# Nanobody variants against a Sphingomonas DUF3572 family protein

The target is a DUF3572 family protein from Sphingomonas.

Target sequence: MPVTTPTDAVSLGLIALATAVSDERRARRFLNLTGIGTEELRARAADPAILAALIRFLEAFEPDLVEVAGEIGVKPDELVAARRALEEAEQQ

Starting nanobody (both chains numbered sequentially): EVQLVESGGGLVQPGGSLRLSCTTSTSLLDLIVMGWYRQAPGKQRELVASITSSGSTLYADSMKGRFTISRDNARNTVFLEMNNLTTEDTAVYYCNAKRWSSSRVVASYWGQGTQVTVSS

Folding the sequences together gives this model.
Amino acid sequence: MPVTTPTDAVSLGLIALATAVSDERRARRFLNLTGIGTEELRARAADPAILAALIRFLEAFEPDLVEVAGEIGVKPDELVAARRALEEAEQQ
Amino acid sequence: EVQLVESGGGLVQPGGSLRLSCTTSTSLLDLIVMGWYRQAPGKQRELVASITSSGSTLYADSMKGRFTISRDNARNTVFLEMNNLTTEDTAVYYCNAKRWSSSRVVASYWGQGTQVTVSS
């Protein structure tokens, strides 16, 4: 199973976040859409809510999802599975 | 501005083991994530293993159980221990680091790669 634990999902989410926001235009779109500042993003980068929001942002525009998945060598479905696991970890 | 130096590649027989090292010019605690990637001839670069600043690890499914990523924070070094190697593991192995950047949100850095060749 590609993503089966919260630890695996956080690690994949962090890689996805760092990869996605290495593209300056995508980073600006993400920050603008969510209202998150760069300092808040840095402070909360391992927060399951932030990581899930990043992956949902990629899911909302499939070319971004495919590009990021390809750059880190995983299938897009693995990112979606990680987002689901992160959201489950966030349940209150 | 983060320099990465890989070492430890070489020629090894099938079933053998190899340990790769990647030394960085900055503290590992200042990085978001470090990872090992590989690229075989004619194939796309793929993730092998990664480790976050907190020490959390991720492995590609095909490497699970054979490869171990670890780190030595005092020496600013990340390792990849590769066991039970097969010819399909032949590739150039690259170290990658991603860091928060004031001019970019995240900057990504790659080493020059180290060749691993598994041949009888």

All structures and outcomes below are a model's predictions, unverified by experiment.

## 1. W100T + S103H

In the binder's CDR3, W100 rests against target L41, R42 and A45, while S103 grazes target E24. The variant is predicted to bind far more weakly, so the starting design remains the template. The model finds no reliable bound arrangement. Threonine probably cannot cover the surface that the large indole ring does, though histidine may share the blame.

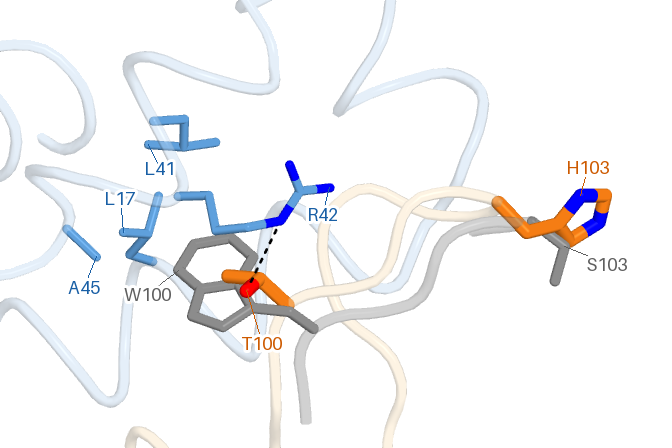
W100T + S103H near target L17, L41, R42 and A45, with old side chains gray, new ones orange and target residues blue. In every panel, a dashed line is a polar contact in that particular model; the discussion ignores those that don't recur across predictions.

## 2. S103N

Binder S103, which brushes target E24, now changes alone. Computed binding goes up, and this variant becomes the template. N103 itself still only skims E24, but binder R104 gains a salt bridge to that glutamate and binder V106 meets target S22. The benefit may be indirect, through the way CDR3 settles.

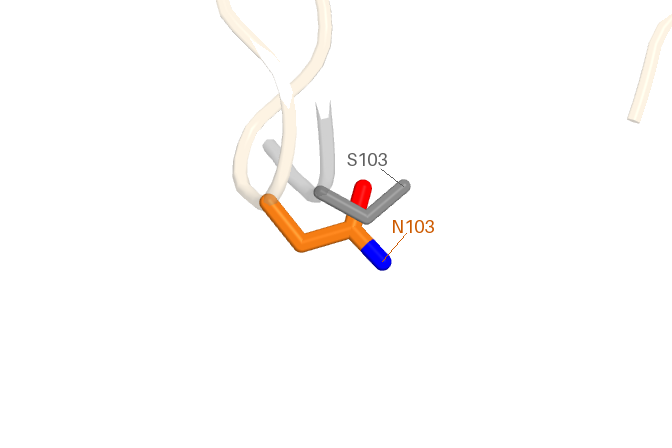
S103N, with no target residue near enough to be drawn.

## 3. Y59F + V105L

Binder Y59 in CDR2 has no lasting contact with the target; V105 in CDR3 lies against target V21 and A27. The pair scores below the template and is dropped. F59 stays out of contact, while L105 keeps V21 and trades A27 for target T38 and L41. Binder L47 loses target G73. Leucine may fit this hydrophobic patch less well, but the missing tyrosine hydroxyl could also matter.

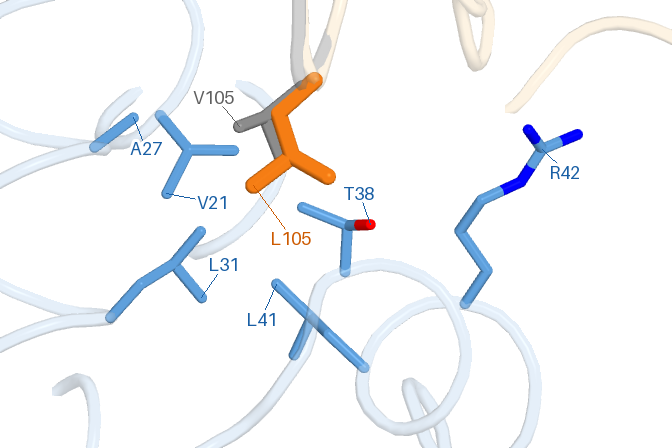
V105L among target V21, A27, L31, T38, L41 and R42.

## 4. S56G + S102E + R104V

Binder S56 in CDR2 hydrogen-bonds to target S11. In CDR3, S102 makes no persistent contact and R104 forms the salt bridge with target E24. Together the substitutions are predicted to improve binding, and all three enter the template. G56 just brushes S11, E102 lightly meets target R42, V104 leans on E24, and binder T52 gains target L14. Both polar bonds appear dispensable. Closer packing or attraction between E102 and R42 may compensate, but no substitution can be credited alone.

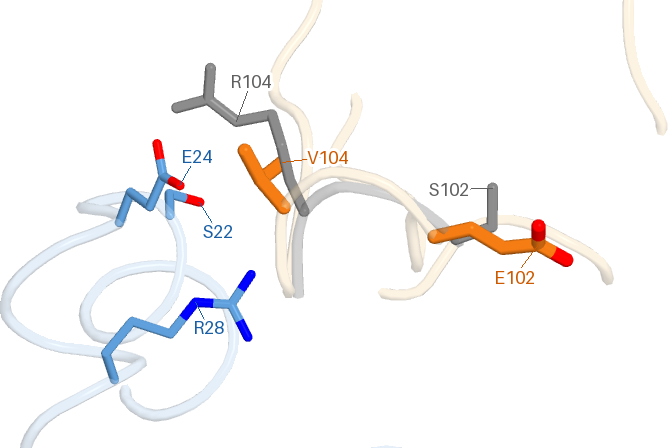
R104V and S102E near target S22, E24 and R28.

## 5. S50A + T52V + N103I

In CDR2, binder S50 contacts target I15, and T52 contacts L14 and I15. The backbone of binder N103 hydrogen-bonds to target R28. This variant is less likely to bind, by the model, and the template stands. I103 keeps the backbone bond, but A50 hardly reaches I15, V52 exchanges L14 for target S11, and binder L47 loses target G73. Added hydrophobicity seems not to make up for a looser fit.

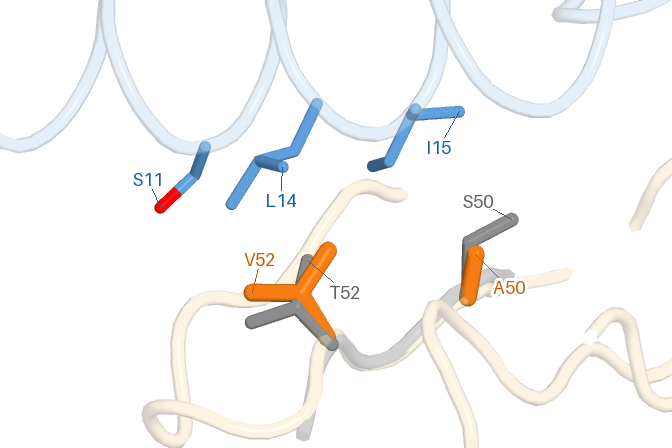
T52V and S50A beside target S11, L14 and I15.

## 6. L58V

Binder L58 in CDR2 spans target L12, I15 and V74. Shortening it is predicted to impair binding, so leucine stays. V58 retains only I15, and although binder V33 also closes on I15, that does not compensate. Leucine's reach probably lets it bridge the target's helix and the loop carrying V74.

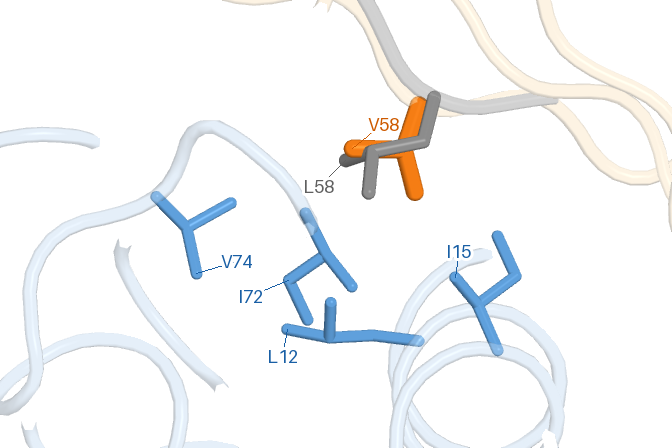
L58V among target L12, I15, I72 and V74.

## 7. V33I + G56R

Binder V33 in CDR1 lightly touches target I15 and A18, and G56 grazes target S11. Computed binding drops sharply, and neither substitution is kept. I33 presses on I15, while R56 lies against S11 and forms a salt bridge with target D8. Binder L47 loses target G73. The new contacts look favorable and do not explain the drop; the CDR2 turn may depend on glycine's flexibility.

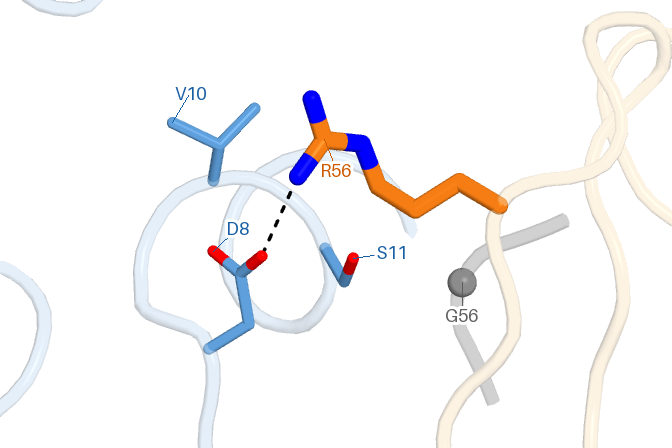
G56R near target D8, V10 and S11.

## 8. S50R

Binder S50 is a small residue seated against target I15. With arginine here, the variant scores far below the template and is set aside. R50 contacts target I15 and I72 and hydrogen-bonds to the backbone of E71 and I72. However, binder L47 loses I72 and G73, and binder I32 loses target L14. The long, charged side chain probably wedges into a mostly nonpolar seam and displaces its neighbors.

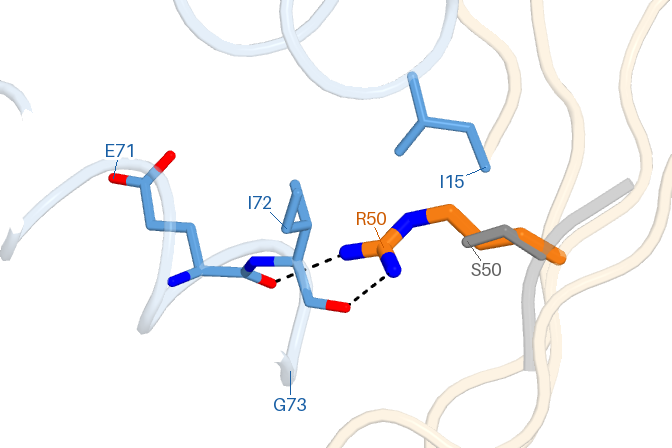
S50R among target I15, E71, I72 and G73.

## 9. S50Q

The same binder serine, against target I15, becomes glutamine. The variant is predicted to bind more weakly, leaving the template unchanged. Q50 keeps I15, but binder L47 loses target G73 and binder K98 loses target T19. An unfavorable approach between binder D61 and target E78 disappears, to no net benefit. Even a neutral side chain of this length seems to disturb the fit.

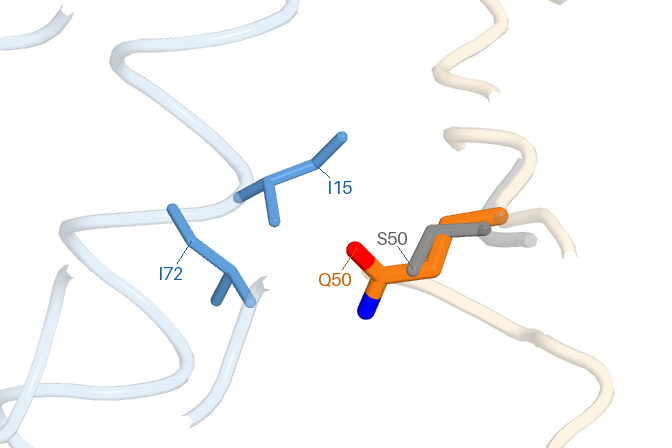
S50Q beside target I15 and I72.

## 10. G56I

Binder G56 makes only glancing contact with target S11. Isoleucine is predicted to impair binding severely, and glycine is retained. I56 sits against S11, while binder L47 and L58 lose target G73 and V74, respectively. A bulky, β-branched residue may strain the CDR2 turn or tilt the binder away from that target loop.

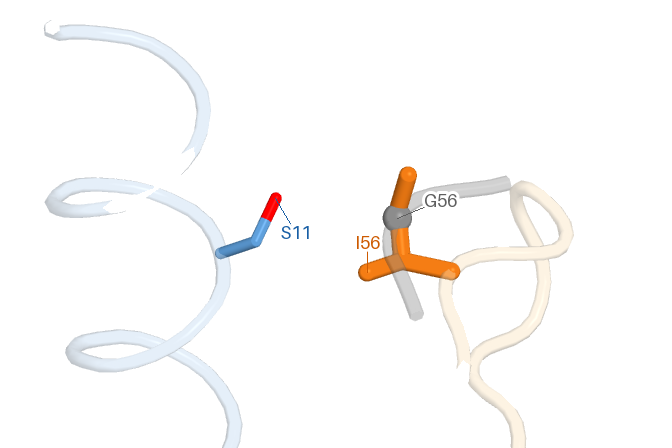
G56I next to target S11.

## 11. I32T + L58R

Binder I32 in CDR1 covers target L14 and A18, and L58 touches target L12, I15 and V74. The model rates this variant much less likely to bind, so it goes no further. T32 only skims A18. R58 keeps L12 and I15 and forms a salt bridge with target E78, but gives up V74. An ion pair is probably poor payment for making two hydrophobic positions polar.

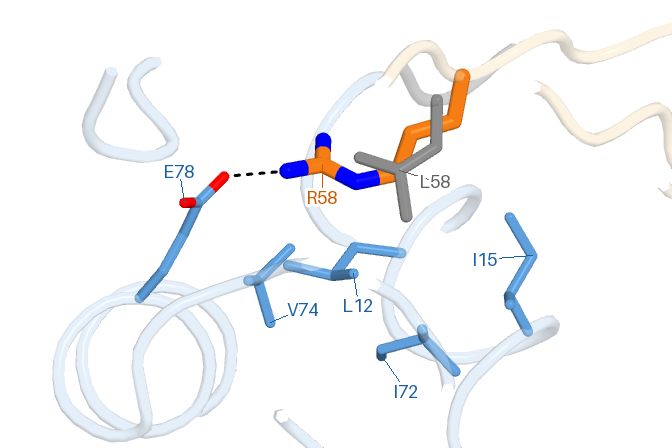
L58R among target L12, I15, I72, V74 and E78.

## 12. T52I + E102D + V104T

Binder T52 contacts target L14 and I15, E102 brushes target R42, and V104 rests on target E24. Computed binding is essentially unchanged, and the template is kept. I52 holds both contacts and adds target S11, D102 still grazes R42, and T104 eases away from E24. These positions may tolerate conservative shapes, or small gains and losses may cancel.

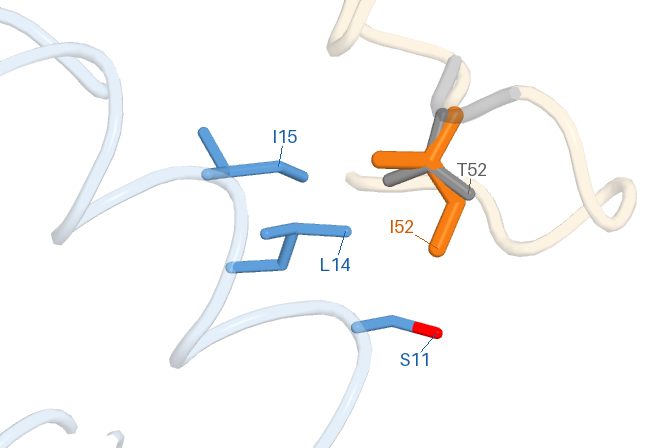
T52I beside target S11, L14 and I15.

## 13. M34V + S53V

Neither binder M34 in CDR1 nor S53 in CDR2 has a lasting target contact. The variant is predicted to bind more tightly and becomes the template. Both valines also stay clear of the target, so contacts do not explain the gain. One or both may help shape the loops that present the neighboring I32 and T52.

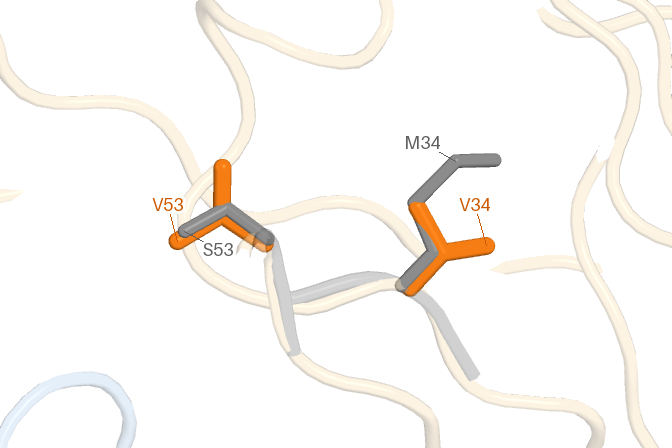
S53V and M34V, with no target residue near enough to be drawn.

## 14. G56S + V105L + V106F

Binder G56 skims target S11, V105 touches target V21 and A27, and V106 lies on target A18, V21 and S22. This combination scores far below the template and is discarded. S56 remains in light contact. L105 adds target L31, T38 and L41, while F106 reaches target L17 and makes a backbone hydrogen bond with S22. Elsewhere, binder I32, L58 and W100 lose target A18, V74 and A45, respectively. The bulkier CDR3 may prop the interface open, though losing glycine could contribute.

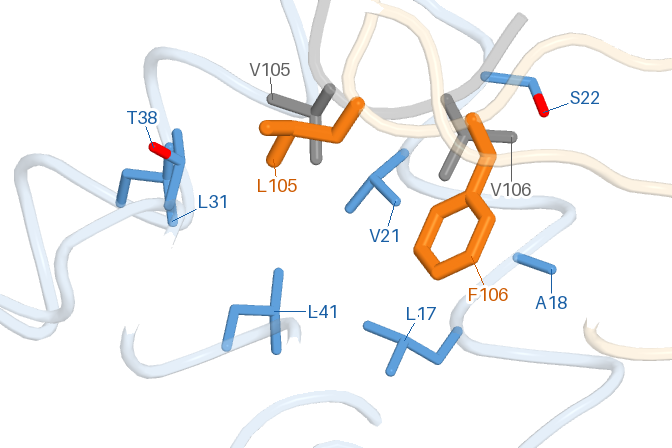
V105L and V106F among target L17, A18, V21, S22, L31, T38 and L41.

## 15. T52R + L58F

Binder T52 sits on target L14 and I15, and L58 on target I15 and V74. Computed binding falls steeply, so the template holds. The binder docks differently: R52 hydrogen-bonds to target S11 and keeps L14, while F58 meets target D8, L12 and I15 but not V74. The binder's framework gains contacts with target I72, yet binder I32 loses target A18 and V104 loses target E24. The larger side chains probably do not fit the original orientation.

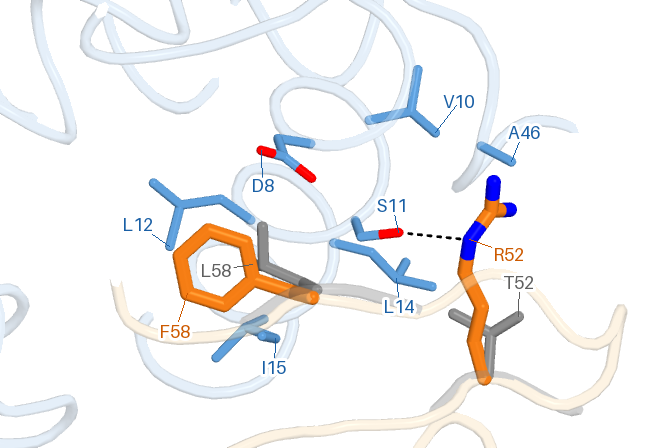
L58F and T52R near target D8, S11, L12, L14 and I15, with the old binder overlaid on the new pose.

## 16. T52H + L58Y + W100Q

Binder T52 and L58 share target I15 and touch L14 and V74, respectively; W100 covers target L41, R42 and A45. The variant is predicted to bind much more weakly and is not adopted. Again the binder reorients. H52 keeps only L14, and Q100 only R42. Y58 contacts target V3, L12 and I15 and hydrogen-bonds to target E78, while binder I32 loses L14 and A18. New hydrogen bonds apparently cannot replace the lost hydrophobic packing.

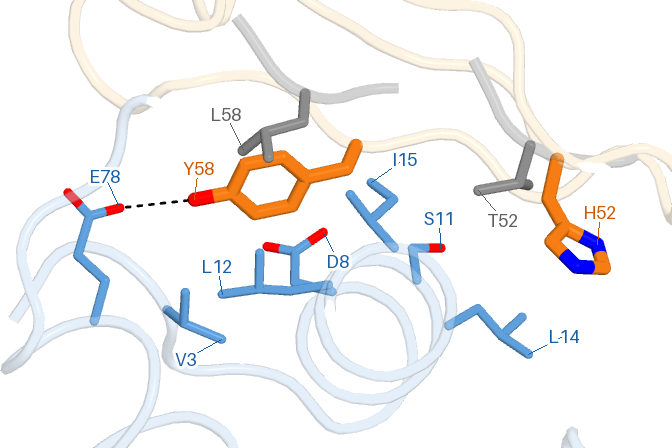
L58Y and T52H near target V3, D8, S11, L12, L14, I15 and E78.

## 17. S50N + V106T

In the current template, binder S50 only brushes target I15, while V106 rests on target A18, V21 and S22. The pair is predicted to impair binding heavily and is left behind. N50 presses on I15. T106 keeps A18 and V21 and hydrogen-bonds to the target backbone there and at S22. Binder V104 moves from target E24 to L31, and W100 loses target A45. The hydroxyl may pull CDR3 out of position, or asparagine may crowd the seam at I15.

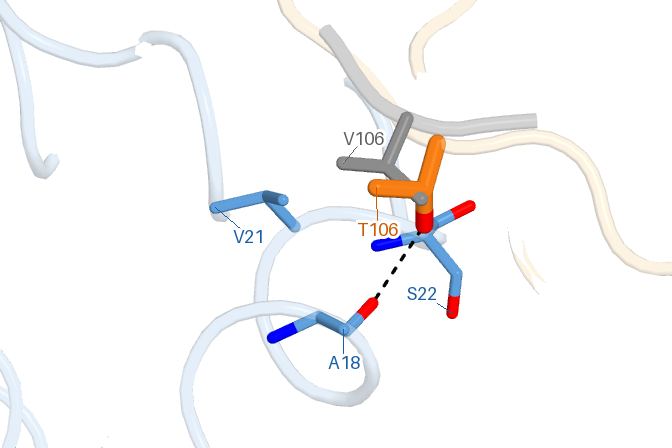
V106T against target A18, V21 and S22.

## 18. V33P + G56S + L58V

Binder V33 grazes target I15 and A18, G56 grazes target S11, and L58 contacts target I15 and V74. By the model, this variant is far less likely to bind, and the template is unchanged. P33 and S56 keep their faint contacts, and V58 swaps V74 for S11. The binder shifts, with I32 losing target L14 and A18 and T52 losing L14. Altered backbone preferences and the shorter residue 58 may together unseat CDR1 and CDR2.

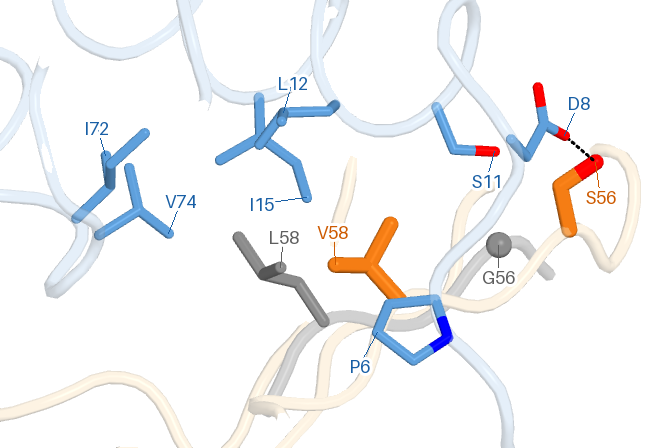
L58V and G56S near target S11, L12, I15, I72 and V74.

## What the predictions favor

The best design is variant 13, carrying M34V + S53V + S56G + S102E + S103N + R104V. It scores far above the starting nanobody, and the model is confident of its interface.

Final sequence: EVQLVESGGGLVQPGGSLRLSCTTSTSLLDLIVVGWYRQAPGKQRELVASITVSGGTLYADSMKGRFTISRDNARNTVFLEMNNLTTEDTAVYYCNAKRWSENVVVASYWGQGTQVTVSS

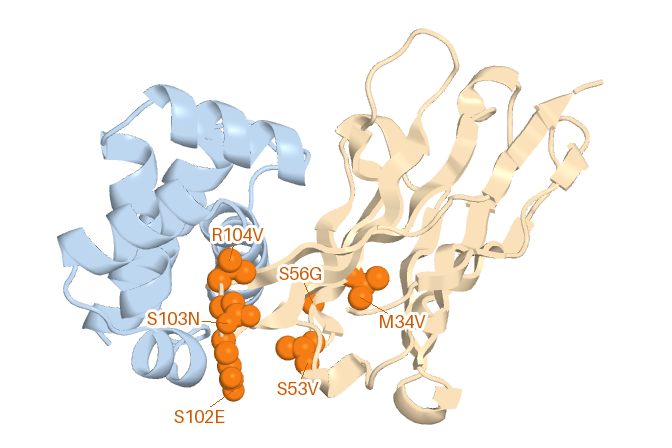
The final complex, with the target pale blue, the binder pale orange and side chains that differ from the start as orange spheres.

The predictions favor close, mostly hydrophobic coverage of the target helix bearing L14, I15, A18 and V21. Binder I32 and T52 supply compact, branched side chains there, K98 lies across target A18 and T19, and V105 and V106 fit around target V21. The large aromatic W100 covers target L41, R42 and A45. On the other flank, binder L58 bridges target I15 and V74, L47 meets target I72 and G73, and Y37 hydrogen-bonds to the backbone of target E71. Leucine is the preferred size at 58, although only the valine comparison isolates it.

Around these anchors, the model prefers serine at binder position 50, glycine at 56 and asparagine at 103, and accepts conservative changes at 52, 102 and 104. It disfavors long side chains at 50 and bulk at 56. Variants that enlarge 105 or 106, put aromatics at 58, or make 32, 100 or 106 polar also score lower, though always with other substitutions present. Above all, the predictions argue against adding a salt bridge or hydrogen bond at the expense of existing hydrophobic packing.